# Minibinder designs against a CZB domain-containing protein

The target was a CZB domain-containing protein from Sulfurimonadaceae, and the sequence used may represent one domain of it. Its binding site was a largely helical surface of aromatic and aliphatic side chains interspersed with charged ones.

Target sequence: MFKANGYKTVFRQEVHTEFASEKECRLGKWYDNGIGYEKFSKCPSYTKMAAPHKEVHESIKKAVECVEKGTCTQESQNVMTYFNQAEEASKHVIEILTQLLKEEKNLRHSL

Starting minibinder, 65 residues: DEATREMSRIANNFLNPIFKIKKAAWRVLRRKNGGGASEEEAEFEAAAEAAEALEEAMFEVMAEQ

Folding the sequences together gives this model.
């Protein structure tokens, strides 16, 4: 997940914006043009994933900004707050994915 | 059913690697001079790899439906 690269960026104090974007695109690719879109886009909860998915990315981007500024020690509480926000948003994404499994199964049984 | 239970299992297993990753990051932020400890780095790398493996399992569950 994109979160692991964000944590690594802070741990190593190295900027890896290219790797963060690539990890971000995994779920986004699945959602926009992948199997997720093909199989689950008719599900009522499908569009609900966009908000928590965006929140994961925004929270991690905020957390890693301290590396470019060299301020991570001074901002350590803020960094941990952003990581916690990303974790909560990630739980929401997983809950929605689980709901999509149920909704897709219900749609199939309508045959 | 089985897919839903597997997703719950994956979600629970994410908590352990993510907690270890956050703990290591927090220790680096507090231990400015000790941030290069190789055992902490190895534990961090293993936890990050475990989190990535769980992500792959998640996508496999969604694909198998």
């Amino acid at each position: 997940m994109f979160k692991a690269n964000g944590y690594k960026t802070v741990f190593r104090q190295e900027v890896h914006t290219e790797f963060a974007s690539e990890k971000e695109c995994r779920l986004g690719k699945w959602y926009d043009n992948g199997i997720g879109y093909e199989k689950f886009s008719k599900c009522p909860s499908y569009t609900k994933m966009a908000a928590p998915h965006k929140e994961v990315h925004e929270s991690i981007k905020k957390a890693v900004e301290c590396v470019e500024k060299g301020t991570c020690t001074q901002e350590s509480q803020n960094v941990m707050t952003y990581f916690n926000q990303a974790e909560e948003a990630s739980k929401h994404v997983i809950e929605i994915l689980t709901q999509l499994l149920k909704e897709e199964k219900n749609l199939r049984h309508s045959l | 059913d089985e897919a839903t239970r597997e997703m719950s299992r994956i979600a629970n297993n994410f908590l352990n690697p993510i907690f270890k990753i956050k703990k290591a990051a927090w220790r680096v932020l507090r231990r400015k001079n000790g941030g290069g400890a190789s055992e902490e780095e190895a534990e961090f790398e293993a936890a990050a790899e475990a989190a990535e493996a769980l992500e792959e399992a998640m996508f496999e569950v969604m694909a198998e439906q």

The binder laid two helices across the site. Near their connecting loop, they covered target Tyr7 and Phe11, and near the binder's termini they met target Trp30, Phe40, Leu97 and Leu101. All structures and binding outcomes were computed predictions, not measurements. Each design was made by substituting binder residues in the running best, initially the starting sequence.

## 1. Met7Ser

Met7Ser was predicted to weaken binding and was not kept. On the binder's first helix, methionine had rested against target Leu97 and Leu101. With serine, the binder could not be placed reliably. A short, polar side chain was probably a poor match for these leucines.

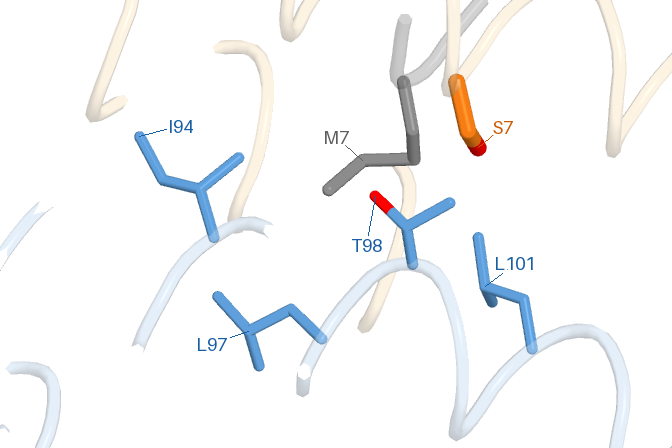
Binder Met7Ser is shown with the old side chain in gray, the new one in orange, and target Ile94, Leu97, Thr98 and Leu101 in blue. Each close-up shows one of several predicted models, with close polar atoms joined by dashes; the description keeps to bonds found in a majority of the models.

## 2. Phe44Tyr

Phe44Tyr left predicted binding about the same, so the running best stood. On the second helix, phenylalanine had contacted target Tyr7, Lys8 and Phe11. Tyrosine gave up Phe11 but hydrogen-bonded to the target backbone at Ala4 and Lys8. The polar gains may have offset the lost aromatic contact.

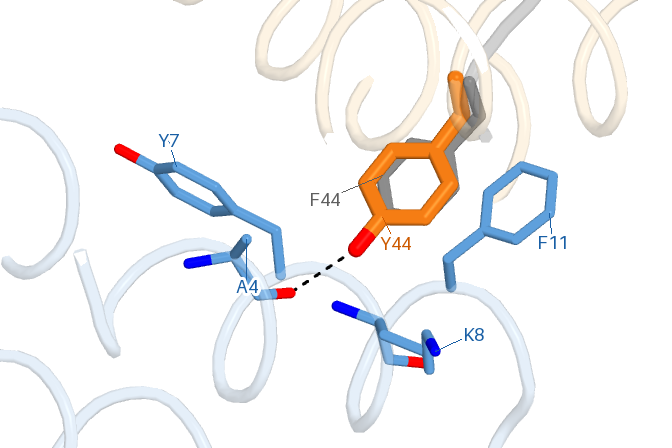
Binder Phe44Tyr is shown with target Ala4, Tyr7, Lys8 and Phe11.

## 3. Asp1Glu, Glu40Gly, Glu41Leu and Glu55Gln

The design combining Asp1Glu, Glu40Gly, Glu41Leu and Glu55Gln was expected to be a weaker binder and was dropped. Binder Asp1 had formed a salt bridge with target Lys105. On the second helix, Glu41 and, marginally, Glu40 had touched target Phe11, while Glu55 hydrogen-bonded to the backbone of target Met1. The new complex was too uncertain to interpret, and no single substitution could be blamed.

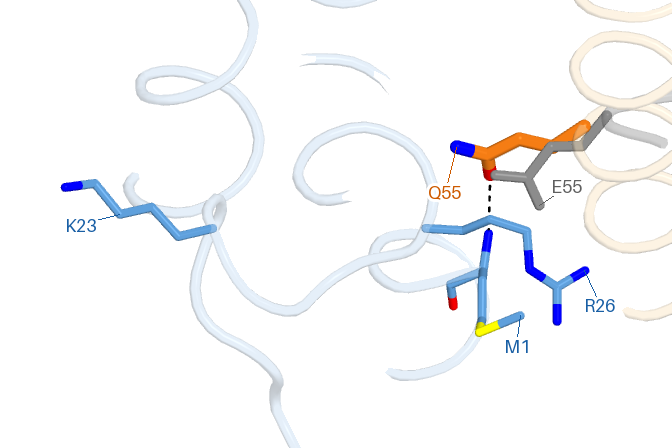
Binder Glu55Gln is shown with target Met1, Lys23 and Arg26.

## 4. Met62Leu

Met62Leu made little difference to predicted binding and was not adopted. Near the end of the second helix, methionine had sat among target Trp30, Phe40, Leu97 and Leu101. Leucine reached all but Phe40, suggesting that another sizeable hydrophobic residue could serve this patch.

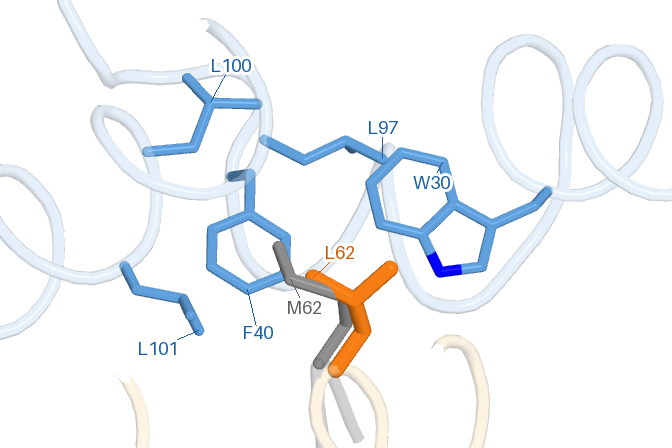
Binder Met62Leu is shown with target Trp30, Phe40, Leu97, Leu100 and Leu101.

## 5. Ala24Leu

Ala24Leu was predicted to strengthen binding greatly, and this design became the running best. Both residues met target Phe11 from the first helix, but the larger leucine probably buried more of the ring.

Changes elsewhere may also have mattered. Binder Phe14 and Ile18 picked up target Phe2, and binder Lys22 formed a salt bridge with target Glu87. Binder Phe14 and Met58 lost touch with target Ile94 and Leu97, respectively.

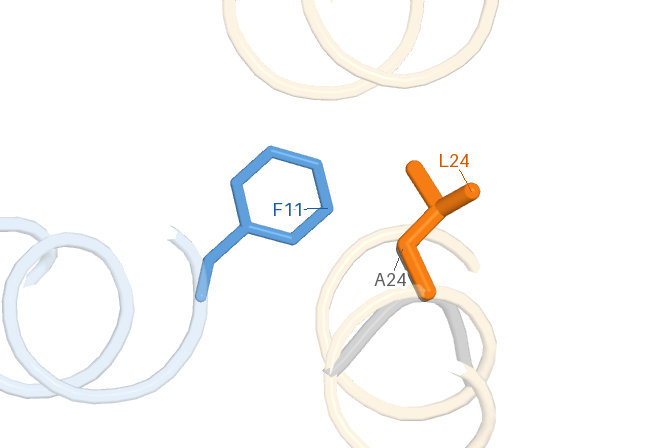
Binder Ala24Leu is shown with target Phe11.

## 6. Trp26Phe

With Trp26Phe, the design was expected to be a weaker binder and was set aside. The first-helix tryptophan had spanned target Ser76 and Met80, whereas the smaller phenylalanine reached only Met80. Binder Lys22 also lost its contact with target Met80 and its salt bridge to Glu87. The smaller ring may have unsettled the local packing in this design.

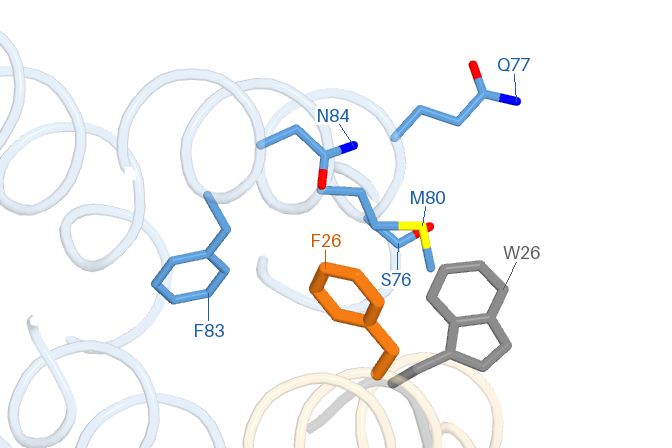
Binder Trp26Phe is shown with target Ser76, Gln77, Met80, Phe83 and Asn84.

## 7. Ala3Ile

Ala3Ile was predicted to weaken binding sharply, leaving the running best unchanged. Alanine, early in the first helix, had only grazed target Leu101, and isoleucine yielded no dependable binding arrangement. The contacts did not explain so large an effect, although isoleucine is bulkier and favors helices less than alanine.

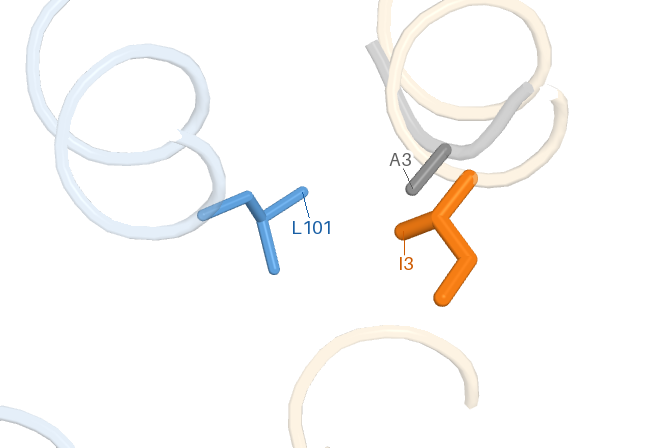
Binder Ala3Ile is shown with target Leu101.

## 8. Met7His

A much weaker binder was expected from Met7His, which was discarded. Methionine had lain against target Leu97, and with histidine the binder's placement became uncertain. Together with the serine result, this suggested that the position disfavored polar side chains, whether small or large.

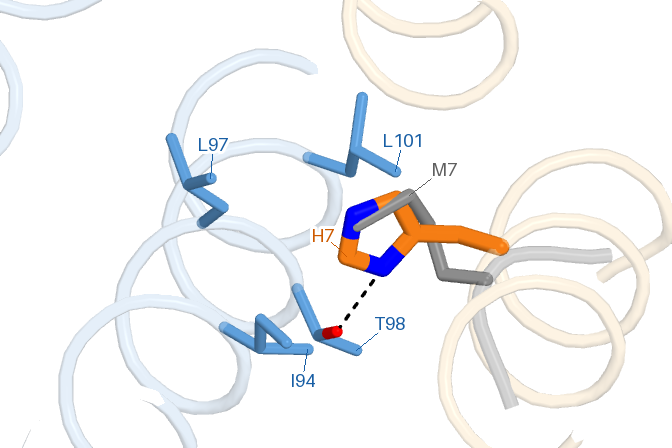
Binder Met7His is shown with target Ile94, Leu97, Thr98 and Leu101.

## 9. Val28Ala

Val28Ala was predicted to strengthen binding and joined Ala24Leu in the running best. Late in the first helix, alanine preserved valine's contact with target Phe11 and added a backbone hydrogen bond to target Gln13. Binder Glu52 also gained contact with target Ala4. Removing valine's branches may have allowed a closer fit or steadied the helix.

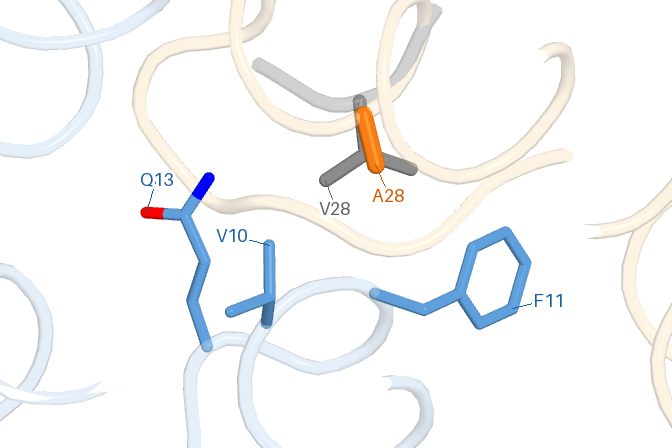
Binder Val28Ala is shown with target Val10, Phe11 and Gln13.

## 10. Lys22Asp, Glu45Tyr, Phe59Leu and Glu64Ile

Together, Lys22Asp, Glu45Tyr, Phe59Leu and Glu64Ile were predicted to weaken binding greatly, and none was kept. Binder Lys22 had touched target Met80 and hydrogen-bonded to Asn84, while binder Glu45 paired with target Arg12. Binder Phe59 had nestled among target Met1, Arg26, Leu27 and Trp30, and binder Glu64 had skimmed target Lys39.

No trustworthy complex emerged. Reversing a charge, removing a salt-bridge partner and losing an aromatic ring were all plausible causes, but they could not be separated.

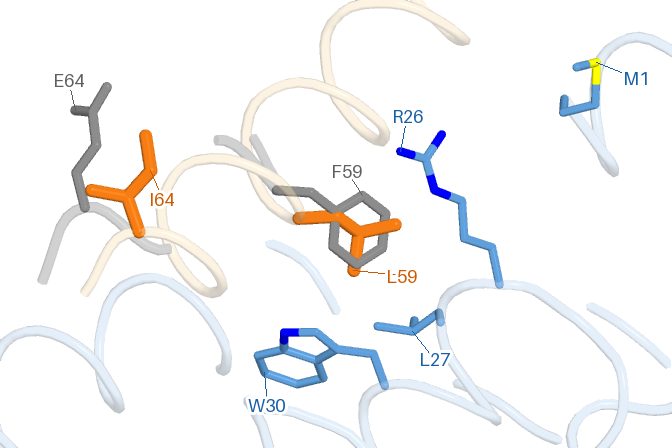
Binder Phe59Leu and Glu64Ile are shown with target Met1, Arg26, Leu27 and Trp30.

## 11. Lys22Leu, Trp26Pro, Glu41Ser and Phe59Tyr

The design carrying Lys22Leu, Trp26Pro, Glu41Ser and Phe59Tyr was expected to be a far weaker binder and was dropped. Binder Leu22 still met target Met80 but lacked lysine's hydrogen bond to Asn84. Binder Pro26 and Ser41 made no lasting contacts, where their predecessors had reached target Ser76 and Met80, and Phe11, respectively. Binder Tyr59 hydrogen-bonded to the backbone of target Leu27 but lost Met1 and Trp30.

Binder Leu24 also came away from target Phe11. Proline may have distorted the first helix, though its effect was not isolated.

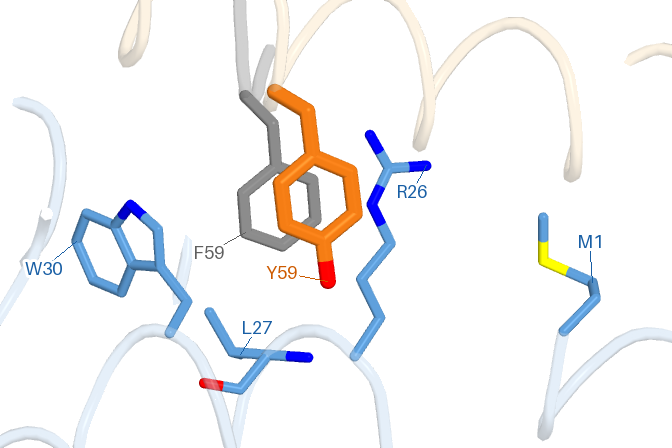
Binder Phe59Tyr is shown with target Met1, Arg26, Leu27 and Trp30.

## 12. Ala25Ile, Trp26Asn, Gly35Arg and Glu45Asp

The design carrying Ala25Ile, Trp26Asn, Gly35Arg and Glu45Asp was expected to be a stronger binder and became the running best. Binder Ala25 had scarcely reached target Phe11 and Phe83, whereas isoleucine engaged both and Tyr7 as well. Binder Asn26 only brushed target Met80, giving up tryptophan's broader contact.

In the binder's loop, Arg35 lay along target Arg12 and Gln13, and the backbone hydrogen bond with target Phe11 passed from Gly35 to Gly36. Binder Asp45 kept the salt bridge to target Arg12, while binder Ala28 lost its bond to Gln13. Filling the space among the aromatic rings may have outweighed the losses, but the gain could be credited only to the combination.

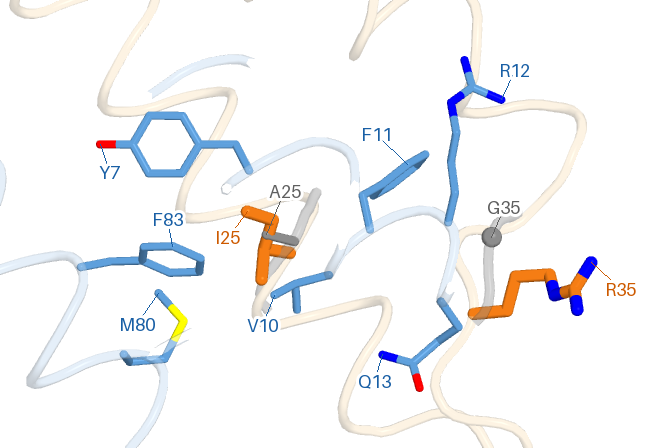
Binder Ala25Ile and Gly35Arg are shown with target Tyr7, Phe11, Arg12, Gln13 and Phe83.

## 13. Ala11Gly, Lys32Leu, Asp45Gln and Met62Ser

Ala11Gly, Lys32Leu, Asp45Gln and Met62Ser were jointly predicted to weaken binding and were not retained. Binder positions 11 and 32 stayed in faint contact with target Ile94 and Thr73, respectively. Binder Gln45 replaced the salt bridge to target Arg12 with a hydrogen bond. Binder Ser62 hydrogen-bonded to target Trp30 but no longer reached Leu97 or Leu101.

Elsewhere, a salt bridge to target Lys105 disappeared and one to Lys8 formed. Reduced hydrophobic coverage may have contributed to the decline, although none of these substitutions was tested alone.

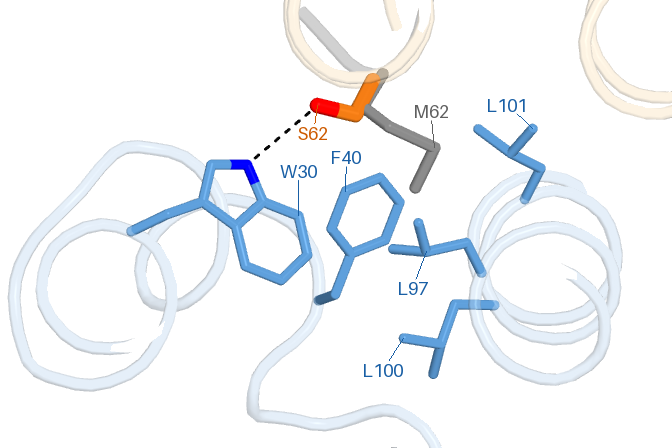
Binder Met62Ser is shown with target Trp30, Phe40, Leu97, Leu100 and Leu101.

## 14. Met7Phe

Predicted binding was essentially unchanged by Met7Phe, so methionine stayed. Phenylalanine extended the contact from target Leu97 to Ile94, Thr98 and Leu101, but binder Thr4 lost target Thr98, Leu101 and Lys102, possibly cancelling the gain. Set beside serine and histidine, this pointed to a preference for a large nonpolar residue.

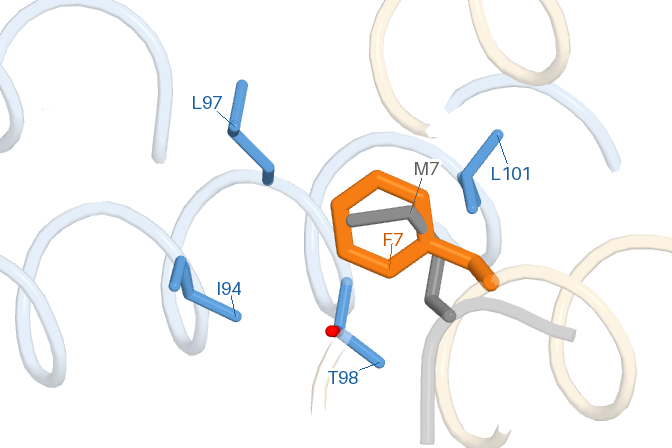
Binder Met7Phe is shown with target Ile94, Leu97, Thr98 and Leu101.

## 15. Glu56Asp

The Glu56Asp design was expected to bind about as well as the running best and did not replace it. Both acids formed a salt bridge from the second helix to target Arg26, which apparently tolerated the shorter side chain.

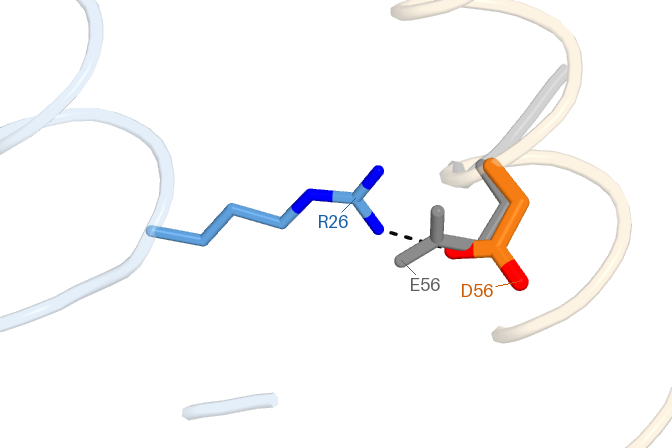
Binder Glu56Asp is shown with target Arg26.

## 16. Glu41Ser

Glu41Ser had no clear effect on predicted binding and was left out. Glutamate and serine alike sat at the fringe of target Phe11, and a new salt bridge between binder Glu52 and target Lys8 brought no evident benefit. This hinted that Glu41Ser had not driven the decline in design 11, although the surrounding sequence differed.

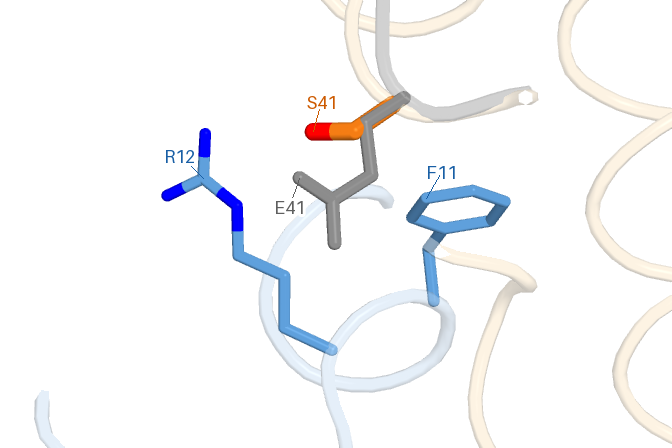
Binder Glu41Ser is shown with target Phe11 and Arg12.

## 17. Ala51Met

With Ala51Met, predicted binding stayed roughly level, and the running best was retained. The second-helix alanine had made no consistent contact, while methionine stretched to target Lys3, Ala4 and Tyr7. The contacts did not explain why this added reach brought no gain.

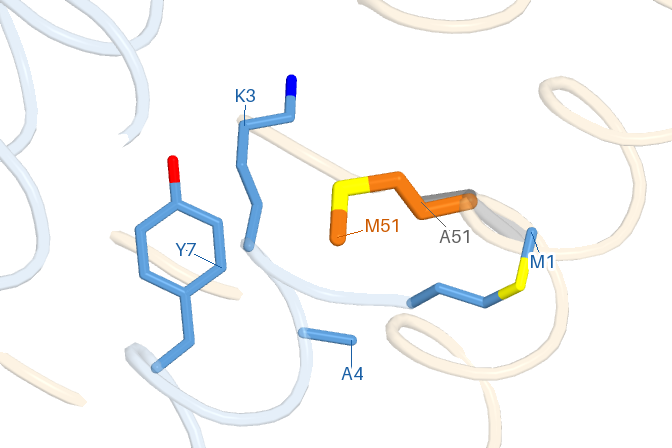
Binder Ala51Met is shown with target Met1, Lys3, Ala4 and Tyr7.

## 18. Phe44Leu

Phe44Leu was predicted to leave binding much the same and was not carried forward. Leucine held target Lys8 and Phe11 but lost Tyr7. Among other shifts, binder Glu40 and Glu41 gained contact with target Phe11 as binder Ile25 lost it. With tyrosine also tolerated, the position appeared to accept several bulky side chains.

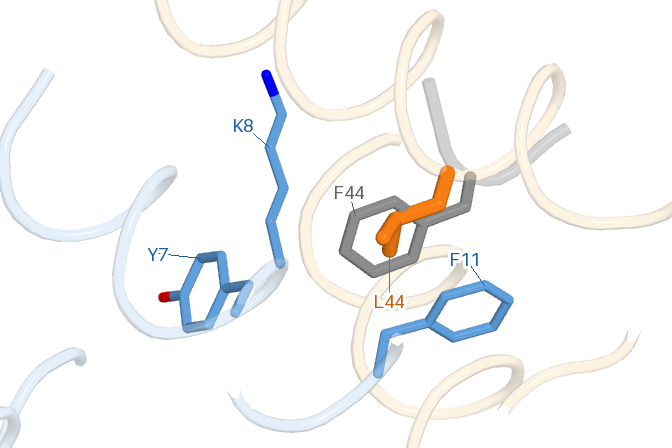
Binder Phe44Leu is shown with target Tyr7, Lys8 and Phe11.

## The final design

Design 12 was the best overall, carrying Ala24Leu, Ala25Ile, Trp26Asn, Val28Ala, Gly35Arg and Glu45Asp. It was expected to be a far stronger binder than the starting sequence, and its interface was modelled with confidence.

Final sequence: DEATREMSRIANNFLNPIFKIKKLINRALRRKNGRGASEEEAEFDAAAEAAEALEEAMFEVMAEQ

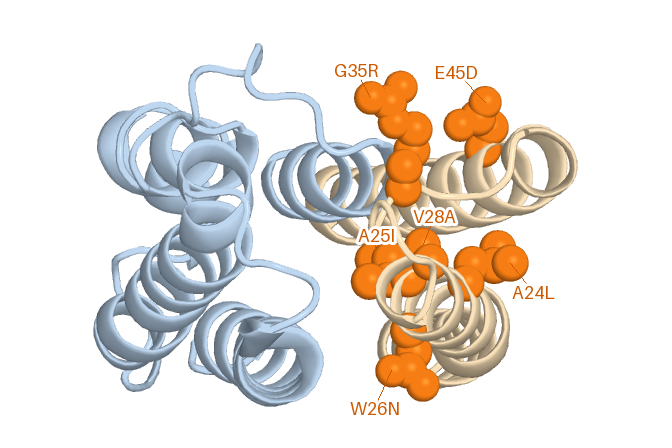
The whole final complex is shown with the target in pale blue, the binder in pale orange and the side chains that differ from the start as orange spheres.

## What the target wanted from a binder

The predictions favored fitted hydrophobic coverage of target Phe11 and its neighbors Tyr7 and Phe83. On the binder, that meant the larger leucine at position 24, the smaller alanine at 28 and, as part of a combination, isoleucine at 25. Position 44 accepted phenylalanine, tyrosine or leucine. Tryptophan was preferred to phenylalanine at 26, yet was dispensable in the combination that included Ile25.

Around target Trp30, Leu97 and Leu101, the predictions favored sizeable nonpolar residues: methionine or phenylalanine at binder position 7, and methionine or leucine at 62. The best design also kept binder Phe59 against target Trp30, binder Lys22 bonded to target Asn84, and acids at binder positions 1, 45 and 56 opposite target Lys105, Arg12 and Arg26. The need for those rings and charges was not tested individually.

The clearest things to avoid were polar residues at binder position 7 and isoleucine at 3. Combinations that put proline in the first helix, replaced Lys22 and Phe59, or removed the acid at 45 were also predicted to weaken binding.